Reading a minibinder interface, swap by swap

The target is an LRAT domain-containing protein from Photobacterium, possibly a single domain of it: MQFTHYPAGTVLRVRFSTYWHYGIADGQGCVIHNSKKWREVRREPETEFAEGRAIEVSKIKGDDPDQAVALATSQIGRPYDLLQHNCEQFVREAHGLPAECTQIQRLLAAAAGGYLTLKAESHLERLAGIGMLVGAVSASSEMTPYPKAAAGARLAVGSGLILTTLYRTLLKKR

The starting design is a 70-residue minibinder: SLKKEVESLMRLAEEALAQAKADLAAAEAGEDPDLSEEERQAKIADLRDTIARLSIGLYITRQNFRDFFN

Structure prediction before any mutation:
Amino acid sequence: MQFTHYPAGTVLRVRFSTYWHYGIADGQGCVIHNSKKWREVRREPETEFAEGRAIEVSKIKGDDPDQAVALATSQIGRPYDLLQHNCEQFVREAHGLPAECTQIQRLLAAAAGGYLTLKAESHLERLAGIGMLVGAVSASSEMTPYPKAAAGARLAVGSGLILTTLYRTLLKKR
Amino acid sequence: SLKKEVESLMRLAEEALAQAKADLAAAEAGEDPDLSEEERQAKIADLRDTIARLSIGLYITRQNFRDFFN
């Protein structure tokens, strides 16, 4: 008889020095995860998933945990890809969520936000840069720094930055 | 439509980014003999700033395009 600490479909994470590694409990003492170490989706015992680290329960959830485990199981053997098929994207996909990696999103938001904050040519550009930095550092590690409610404002900022840069370039050629 | 205009803007930015990268490579290689070293370095700095701003603008626009229009 196998005892499990985590119900089927529970998203689990472990802290490596600079990032979180994610997996999904199968309800039988194993974790299905898209492993960077093995370069593919694997089912492993919780002890192998943890590698001696403390397991945390993630806030990532879906509406159908049994379906999530079935989908995750069907992907065993799928190759790992840091940008398109990593461990966080895998567990979000299994739960029917957008295949996002908030950890990469935070890194990119911090880099872009830092540049705009330091090199802003307008008050609005500097405020946008500060907002990106605040989003990158202040939200939960599992919350996207790009909340959908502000997508229109951010789209306007991105489009505006493009337009002003193109206009500046045109003026310099004269 | 607004969606088509944003798509066109992204394509224009991508073309300008590719051109700015080519111009930077040419400036770094010293391909314009009419420029002083001071003029060449100023051009390099300006092109790097242009590339950074277009890259950031494209990144922000792409990240929010789907969420805004869906």
């Amino acid at each position: 008889m196998q005892f499990t600490h985590y119900p089927a479909g529970t998203v689990l994470r472990v802290r490596f020095s600079t990032y979180w590694h994610y997996g999904i409990a199968d309800g039988q003492g194993c974790v299905i995860h898209n492993s960077k170490k093995w370069r593919e989706v694997r089912r492993e015992p919780e002890t192998e998933f943890a590698e001696g680290r403390a397991i945390e329960v993630s806030k990532i959830k879906g509406d159908d945990p049994d379906q999530a485990v079935a989908l995750a199981t069907s992907q065993i053997g799928r190759p790992y890809d840091l940008l398109q098929h990593n461990c966080e994207q895998f567990v979000r996909e299994a739960h029917g969520l957008p295949a996002e990696c908030t950890q990469i999103q935070r890194l990119l938001a911090a880099a872009a936000g830092g540049y705009l904050t330091l090199k802003a040519e307008s008050h609005l550009e500097r405020l946008a840069g500060i907002g990106m930095l605040v989003g990158a550092v202040s939200a939960s590690s599992e919350m996207t720094p790009y909340p959908k409610a502000a997508a229109g404002a951010r789209l306007a900022v991105g489009s505006g930055l493009i337009l002003t840069t193109l206009y500046r370039t045109l003026l310099k050629k004269r | 439509s607004l969606k088509k205009e944003v798509e066109s803007l992204m394509r224009l930015a991508e073309e300008a980014l590719a051109q700015a990268k080519a111009d930077l490579a040419a400036a770094e290689a010293g391909e314009d003999p009419d420029l002083s070293e001071e003029e060449r370095q100023a051009k390099i700095a300006d092109l790097r700033d242009t590339i950074a701003r277009l890259s950031i603008g494209l990144y922000i626009t792409r990240q929010n395009f789907r969420d805004f229009f869906n």

The site is mostly helical, with nonpolar target residues such as L108, L155, L161 and I162 bordered by charged ones such as E125, R168 and K172. The binder lies against it mainly through its second helix, which includes positions 46 to 69, with help from L9 and A13 on its first. Throughout, residues numbered up to 70 are the binder's and higher numbers are the target's.

All structures and effects on binding here are a prediction model's presumably sensible guesses, not measurements. Each mutant is made from the best design so far and compared with it, and its swaps are kept only where stated.

Mutant 1 has L to Q at position 12, I to F at 56, Q to R at 63 and F to R at 69. L12 grazes L166, I56 packs against A112, Y115, L116 and L161, Q63 meets Y146, and F69 meets L155. What happens?

Prediction: Computed binding goes down sharply, and no reliable pose emerges. A ring may crowd position 56, or arginine may suit L155 poorly, but the swaps cannot be separated.

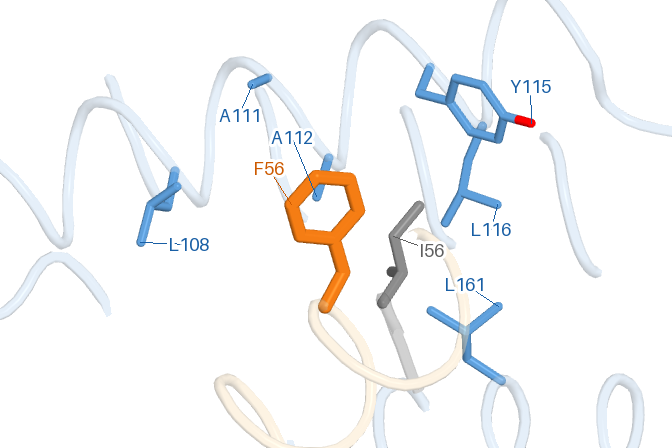
I to F at position 56 near target A112, Y115, L116 and L161, with the old side chain gray, the new one orange and target residues blue. Throughout, dashed lines are the polar contacts of just the one model drawn; the text follows the consensus of the predictions, so the two can differ.

Mutant 2 has L to A at position 12, D to P at 46, I to V at 56 and I to R at 60. Besides the L12 and I56 contacts, this involves D46's salt bridge with K172 and I60's packing on M132, R154 and G158. How does it fare?

Prediction: The predicted effect is strongly negative, with no dependable pose. Proline may disturb the helix, and arginine may bury a charge.

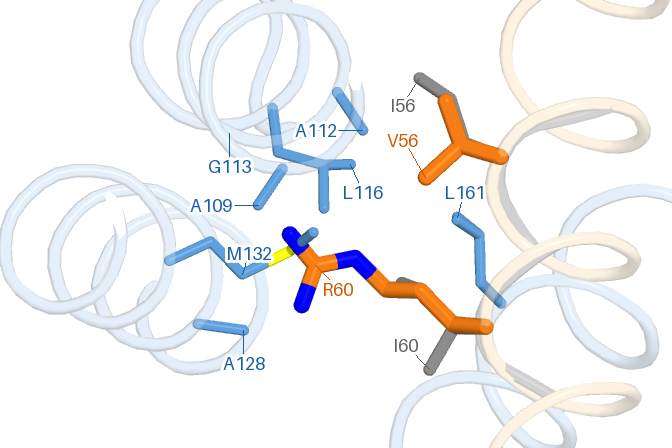
I to R at position 60 and I to V at 56, laid onto the earlier pose, near target A112, L116 and M132.

Mutant 3 has A to G at position 52 and G to E at 57. A52 rests on Y115, while G57 barely reaches G158, L161 and I162. What follows?

Prediction: Predicted affinity decreases. G52 loses Y115, and E57 packs on L161 and I162 and hydrogen-bonds to T165. The pose shifts, and D49 loses its bonds to Y115 and R168. Making room for glutamate may cost more than its contacts return.

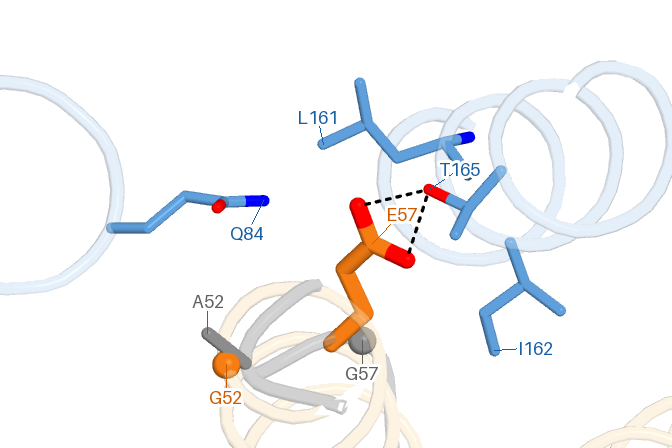
G to E at position 57 and A to G at 52, with the old binder laid onto the new pose, near target L161, I162 and T165.

Mutant 4 has D to E at position 46, D to A at 49, Y to A at 59 and Q to I at 63. D46 pairs with K172, D49 bonds to Y115 and R168, Y59 touches L108, and both Y59 and Q63 meet Y146. Which way does binding move?

Prediction: Computed binding goes down. E46 keeps the salt bridge, and A59 and I63 pack on L108, but A49 only brushes Y115. Losing D49's polar bonds is a plausible cause.

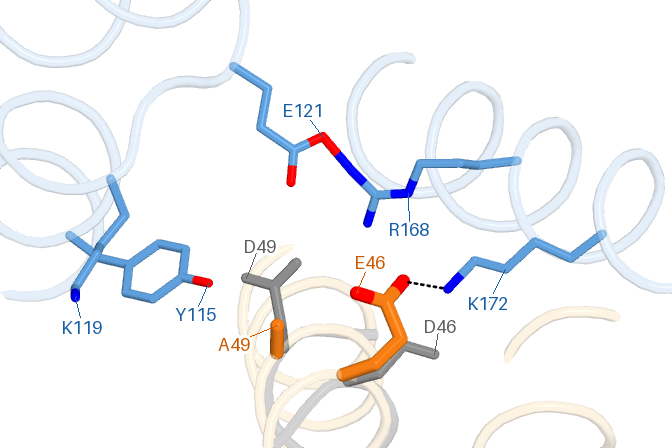
D to A at position 49 and D to E at 46, near target Y115, R168 and K172.

Mutant 5 has A to Q at position 13, I to L at 56, L to I at 58 and N to S at 64. A13 and L58 touch I162, I56 sits by Y115, and N64 packs on A151, R154 and L155, hydrogen-bonding to R154. What is the effect?

Prediction: The set is predicted to be very damaging, leaving no trustworthy pose. Serine may be too short to reach R154, and even isomers can pack differently.

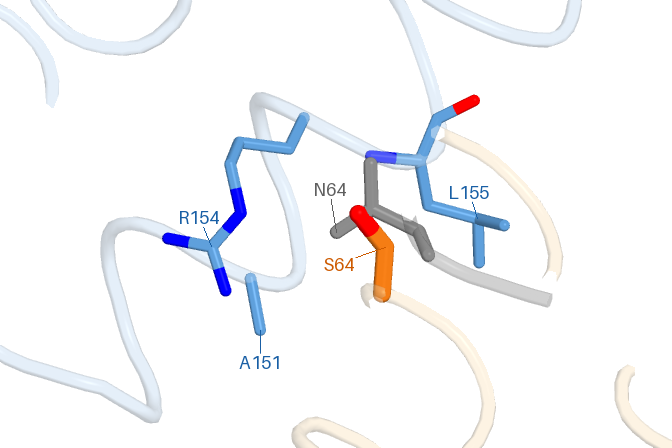
N to S at position 64, near target A151, R154 and L155.

Mutant 6 has V to A at position 6, Y to A at 59, Q to L at 63 and N to Q at 70. V6 skims L155 and S159, Y59 and Q63 still meet Y146, and N70, in the tail, has no steady partner. How does it compare?

Prediction: Predicted affinity increases, and all four swaps are kept. A6 makes no steady contact, A59 packs on L108, L63 packs on Q105, and Q70 forms a backbone hydrogen bond with K148. N64 gains a bond to Q105, and R66 one to the backbone of A99. Removing tyrosine may let the helix settle toward Q105, but mutant 4 also has A59, so that swap does not guarantee a gain.

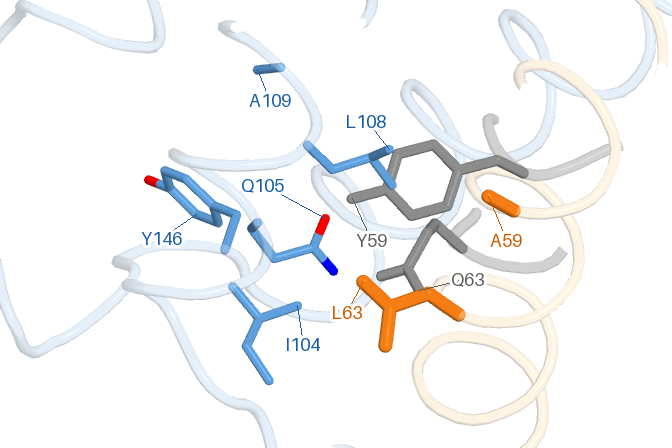
Y to A at position 59 and Q to L at 63, near target Q105, L108 and Y146.

Mutant 7 has L to T at position 58 and T to F at 61. L58 packs on I162, while T61 packs on L155 and hydrogen-bonds to the backbone of G158 and S159. What changes?

Prediction: The pair is predicted to be tolerated, with about the same binding, and is not kept. T58 barely meets I162, and F61 retains L155 without the hydrogen bonds. New contacts, R62 with L83 and R66 with E93, may compensate.

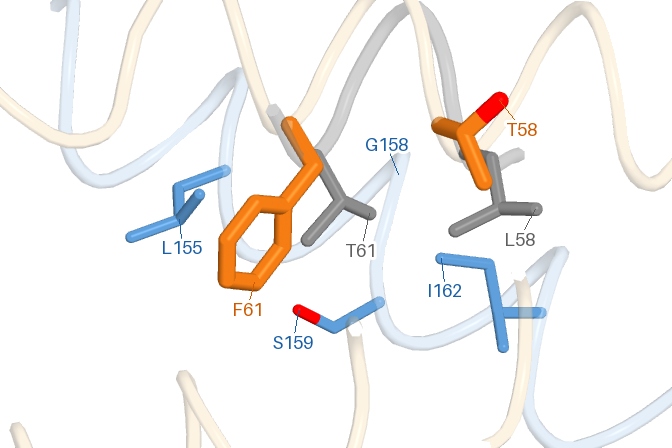
T to F at position 61 and L to T at 58, near target L155, S159 and I162.

Mutant 8 has L to Q at position 9, G to D at 57, F to Y at 65 and D to A at 67. L9 packs on S159, I162 and L163, G57 faces L161, F65 grazes L155, and D67 lies against the like-charged E100. What is the net effect?

Prediction: Computed binding drops steeply, and the pose is uncertain. Polar groups at 9 and 57, facing nonpolar surface, probably outweigh any relief of charge repulsion.

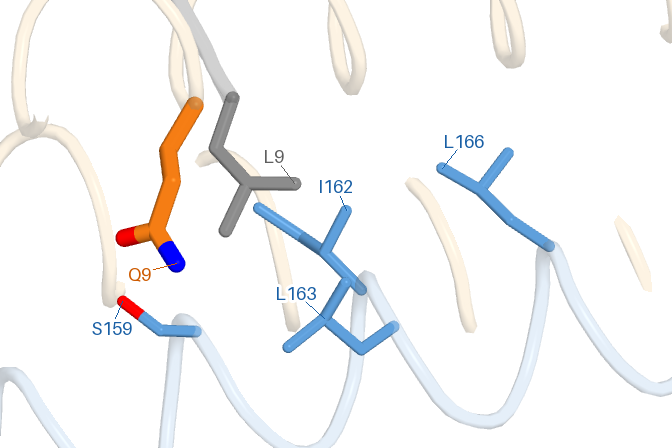
L to Q at position 9, laid onto the earlier pose, near target S159, I162 and L163.

Mutant 9 has R to Y at position 53 and L to S at 63. R53 forms a salt bridge with E125, bonds to the backbone of K119 and packs on L161 and T165. L63 rests on Q105. How does binding respond?

Prediction: Predicted affinity decreases greatly. Y53 keeps only T165, S63 has no steady contact, and D49's bond to Y115 disappears. The helix probably loses its grip in two places.

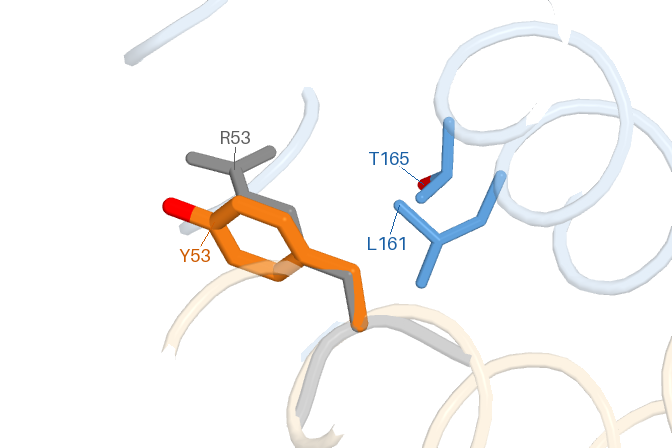
R to Y at position 53, with the old binder laid onto the new pose, near target L161 and T165.

Mutant 10 has A to V at position 52, R to E at 53, G to Y at 57 and L to Y at 63. The old residues meet Y115, E125, L161 and Q105, respectively. What results?

Prediction: A large negative effect is predicted, with no settled pose. E53 would face a like charge at E125, and the three larger side chains may not fit.

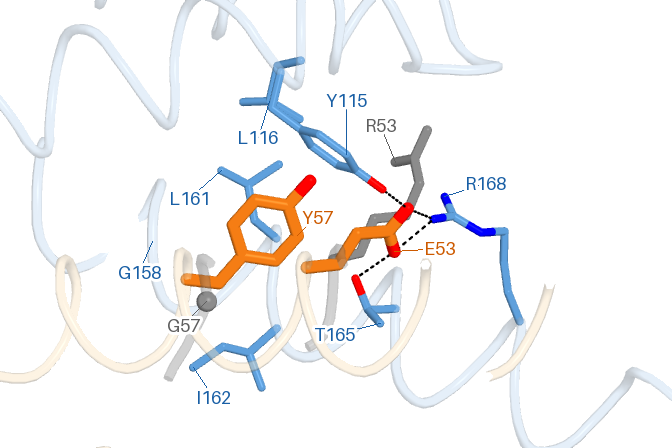
R to E at position 53 and G to Y at 57, near target Y115, L161, I162 and T165.

Mutant 11 has R to H at position 53 and F to H at 68. R53 pairs with E125, and F68 packs on K148, A151, G152 and L155. What do the histidines do?

Prediction: They are predicted to be severely damaging, and no pose is convincing. Histidine is shorter than arginine, mostly uncharged and more polar than phenylalanine, so it may fill neither role.

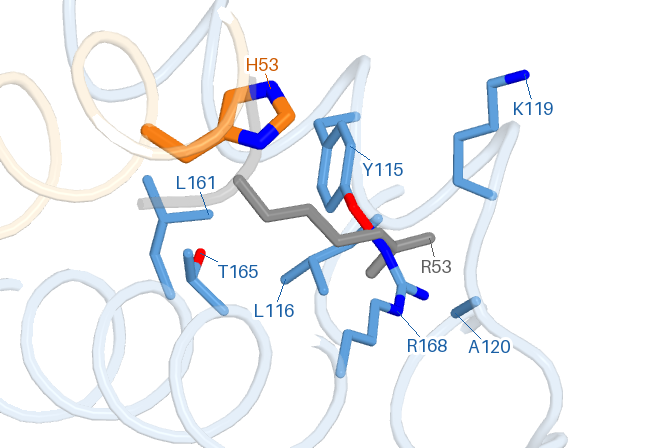
R to H at position 53, near target K119, L161 and T165.

Mutant 12 has A to M at position 13, D to L at 46, T to V at 61 and F to M at 68. A13 touches I162, D46 pairs with K172, T61 bonds to the target's backbone, and F68 covers A151 and G152. How does this set do?

Prediction: Computed binding goes far down, without a reliable pose. Losing a salt bridge, a hydroxyl and a flat ring together may be too much.

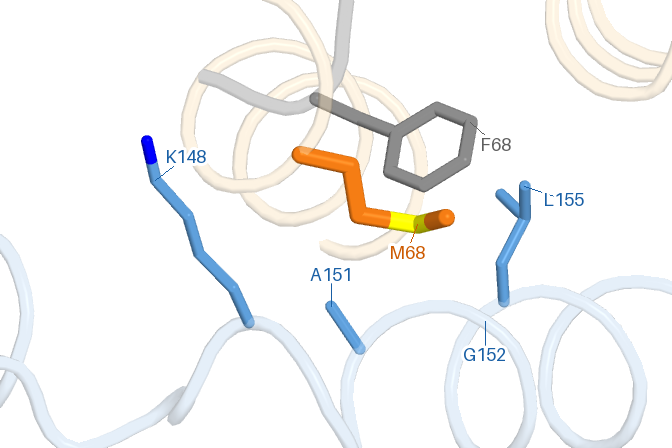
F to M at position 68, near target K148, A151, G152 and L155.

Mutant 13 has L to N at position 9 and G to W at 57. L9 packs on S159, I162 and L163, and G57 lightly touches G158, L161 and I162. What is the outcome?

Prediction: The predicted effect is heavily negative. N9 keeps only L163. W57 reaches L116, A128, L161 and I162, but R53 loses L161 and T165, and I56 loses Y115. The ring may wedge its neighbours away from the target.

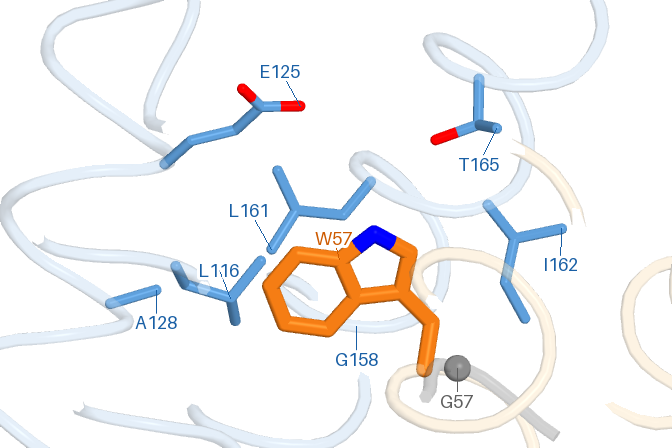
G to W at position 57, near target L116, A128, L161 and I162.

Mutant 14 has I to T at position 56 and I to F at 60. I56 packs on A112, Y115 and L161, and I60 on L108, R154 and G158. Where does binding go?

Prediction: Predicted affinity falls sharply, and the binder cannot be placed reliably. Threonine may be too polar here, or phenylalanine too bulky.

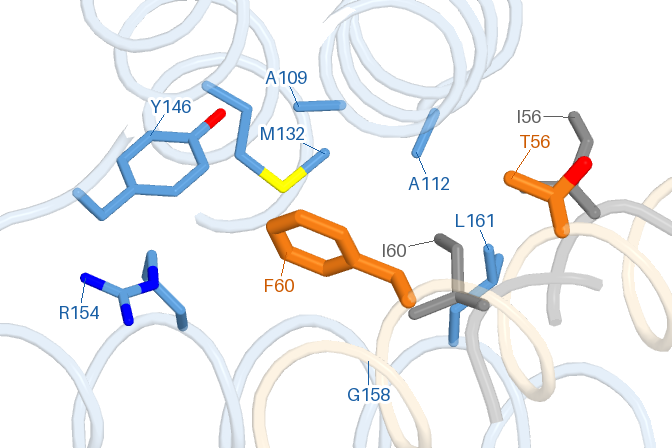
I to F at position 60 and I to T at 56, near target A112, R154, G158 and L161.

Mutant 15 has A to K at position 26 and D to G at 67. A26, on the first helix, has no steady contact, and D67 lies against E100. What should we expect?

Prediction: The pair is predicted to be advantageous and is kept. K26 stays off the target, G67 grazes K148 and A151, and R62 gains L83 and Q84. Removing the acid beside E100 probably relieves repulsion, though K26 may also contribute.

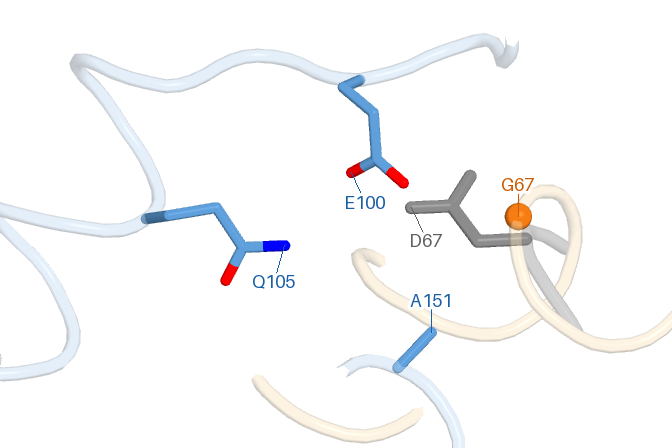
D to G at position 67, near target E100, Q105 and A151.

Mutant 16 has E to K at position 15, on the first helix, and L to M at 35, in a loop. Neither old residue steadily touches the target. What is the result?

Prediction: Computed binding goes up, and both swaps are kept. Neither new residue makes a steady contact, and F68 loses its packing on K148, so the contacts do not explain the gain.

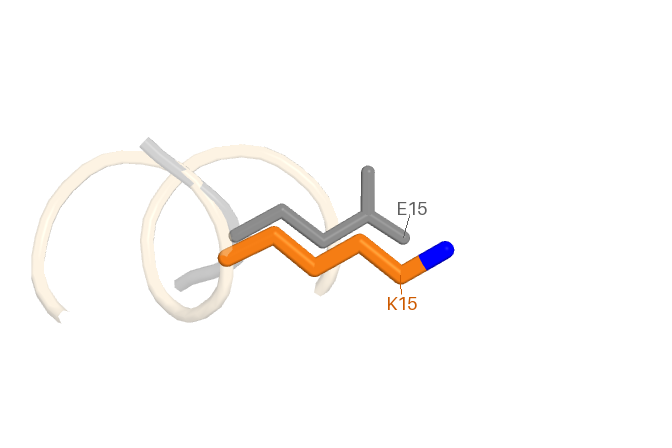
E to K at position 15, with no target residue close enough to draw.

Mutant 17 has T to P at position 50, R to E at 53, L to Q at 63 and G to Q at 67. T50 skims T165, R168 and T169, R53 pairs with E125, L63 now packs on L83, I104 and Q105, and G67 grazes P98, A99, K148 and A151. How does it fare?

Prediction: Predicted affinity decreases steeply, with no credible pose. Proline within the helix and the reversed charge at 53 are both likely causes.

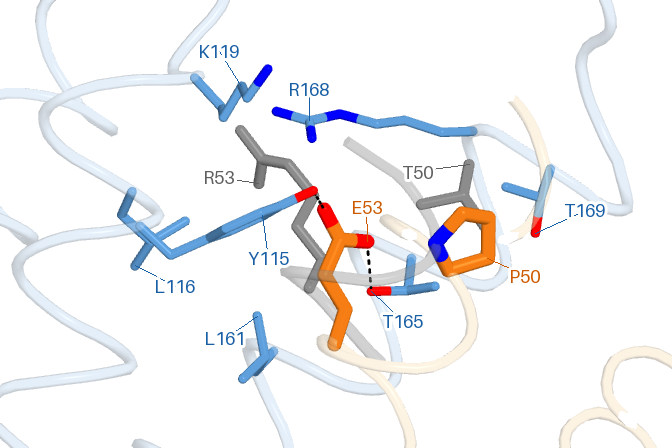
R to E at position 53 and T to P at 50, near target K119, T165 and R168.

Mutant 18 has L to I at position 12, L to N at 54, L to F at 63 and R to K at 66. L12 packs on L166, L54 on I162, T165 and L166, and L63 on L83, I104 and Q105. R66 meets Q84, H85 and A99 and pairs with E93. What happens to binding?

Prediction: The predicted effect is strongly negative. I12 keeps L166, K66 keeps the salt bridge, and F63 adds C101 and L108, but N54 barely reaches I162 and T165. Lost nonpolar packing at 54 is a likely cause, though F63 may also crowd R62, which loses its packing on L83 and Q84.

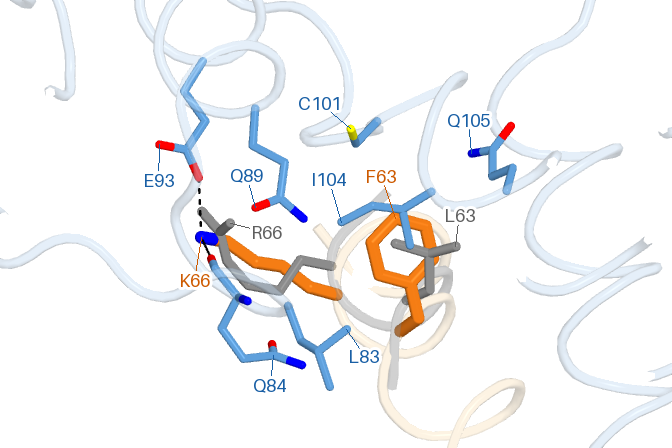
L to F at position 63 and R to K at 66, near target L83, E93, I104 and Q105.

The best design overall is mutant 16, which carries the swaps of mutants 6 and 15 too. Its interface is modelled with confidence, and its predicted binding is far better than the starting design's: SLKKEAESLMRLAEKALAQAKADLAKAEAGEDPDMSEEERQAKIADLRDTIARLSIGLAITRLNFRGFFQ

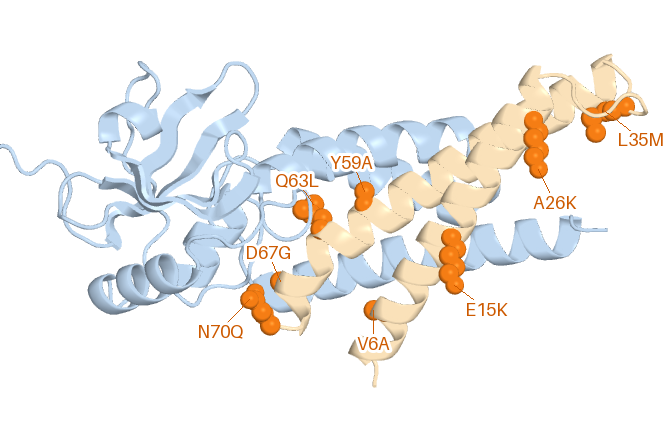
The whole final complex, with the target pale blue, the binder pale orange and side chains that differ from the start as orange spheres.

For this target, the predictions favor a helix with a closely fitted nonpolar face, although no swap was tested alone. That means leucine at 9 and 54 against I162 and its neighbours, isoleucine at 56 and 60, glycine at 57 and phenylalanine at 68 over A151, G152 and L155. Alanine at 59 with leucine at 63 appears to suit the surface around Q105 and L108. Among polar contacts, they favor arginine at 53 for E125, acids at 46 and 49 for K172 and R168, N64 for Q105 and a positive charge at 66 for E93. They weigh against an acid at 67 beside E100, bulk or charge at 57, polar replacements for the packing leucines and proline in the binding helix.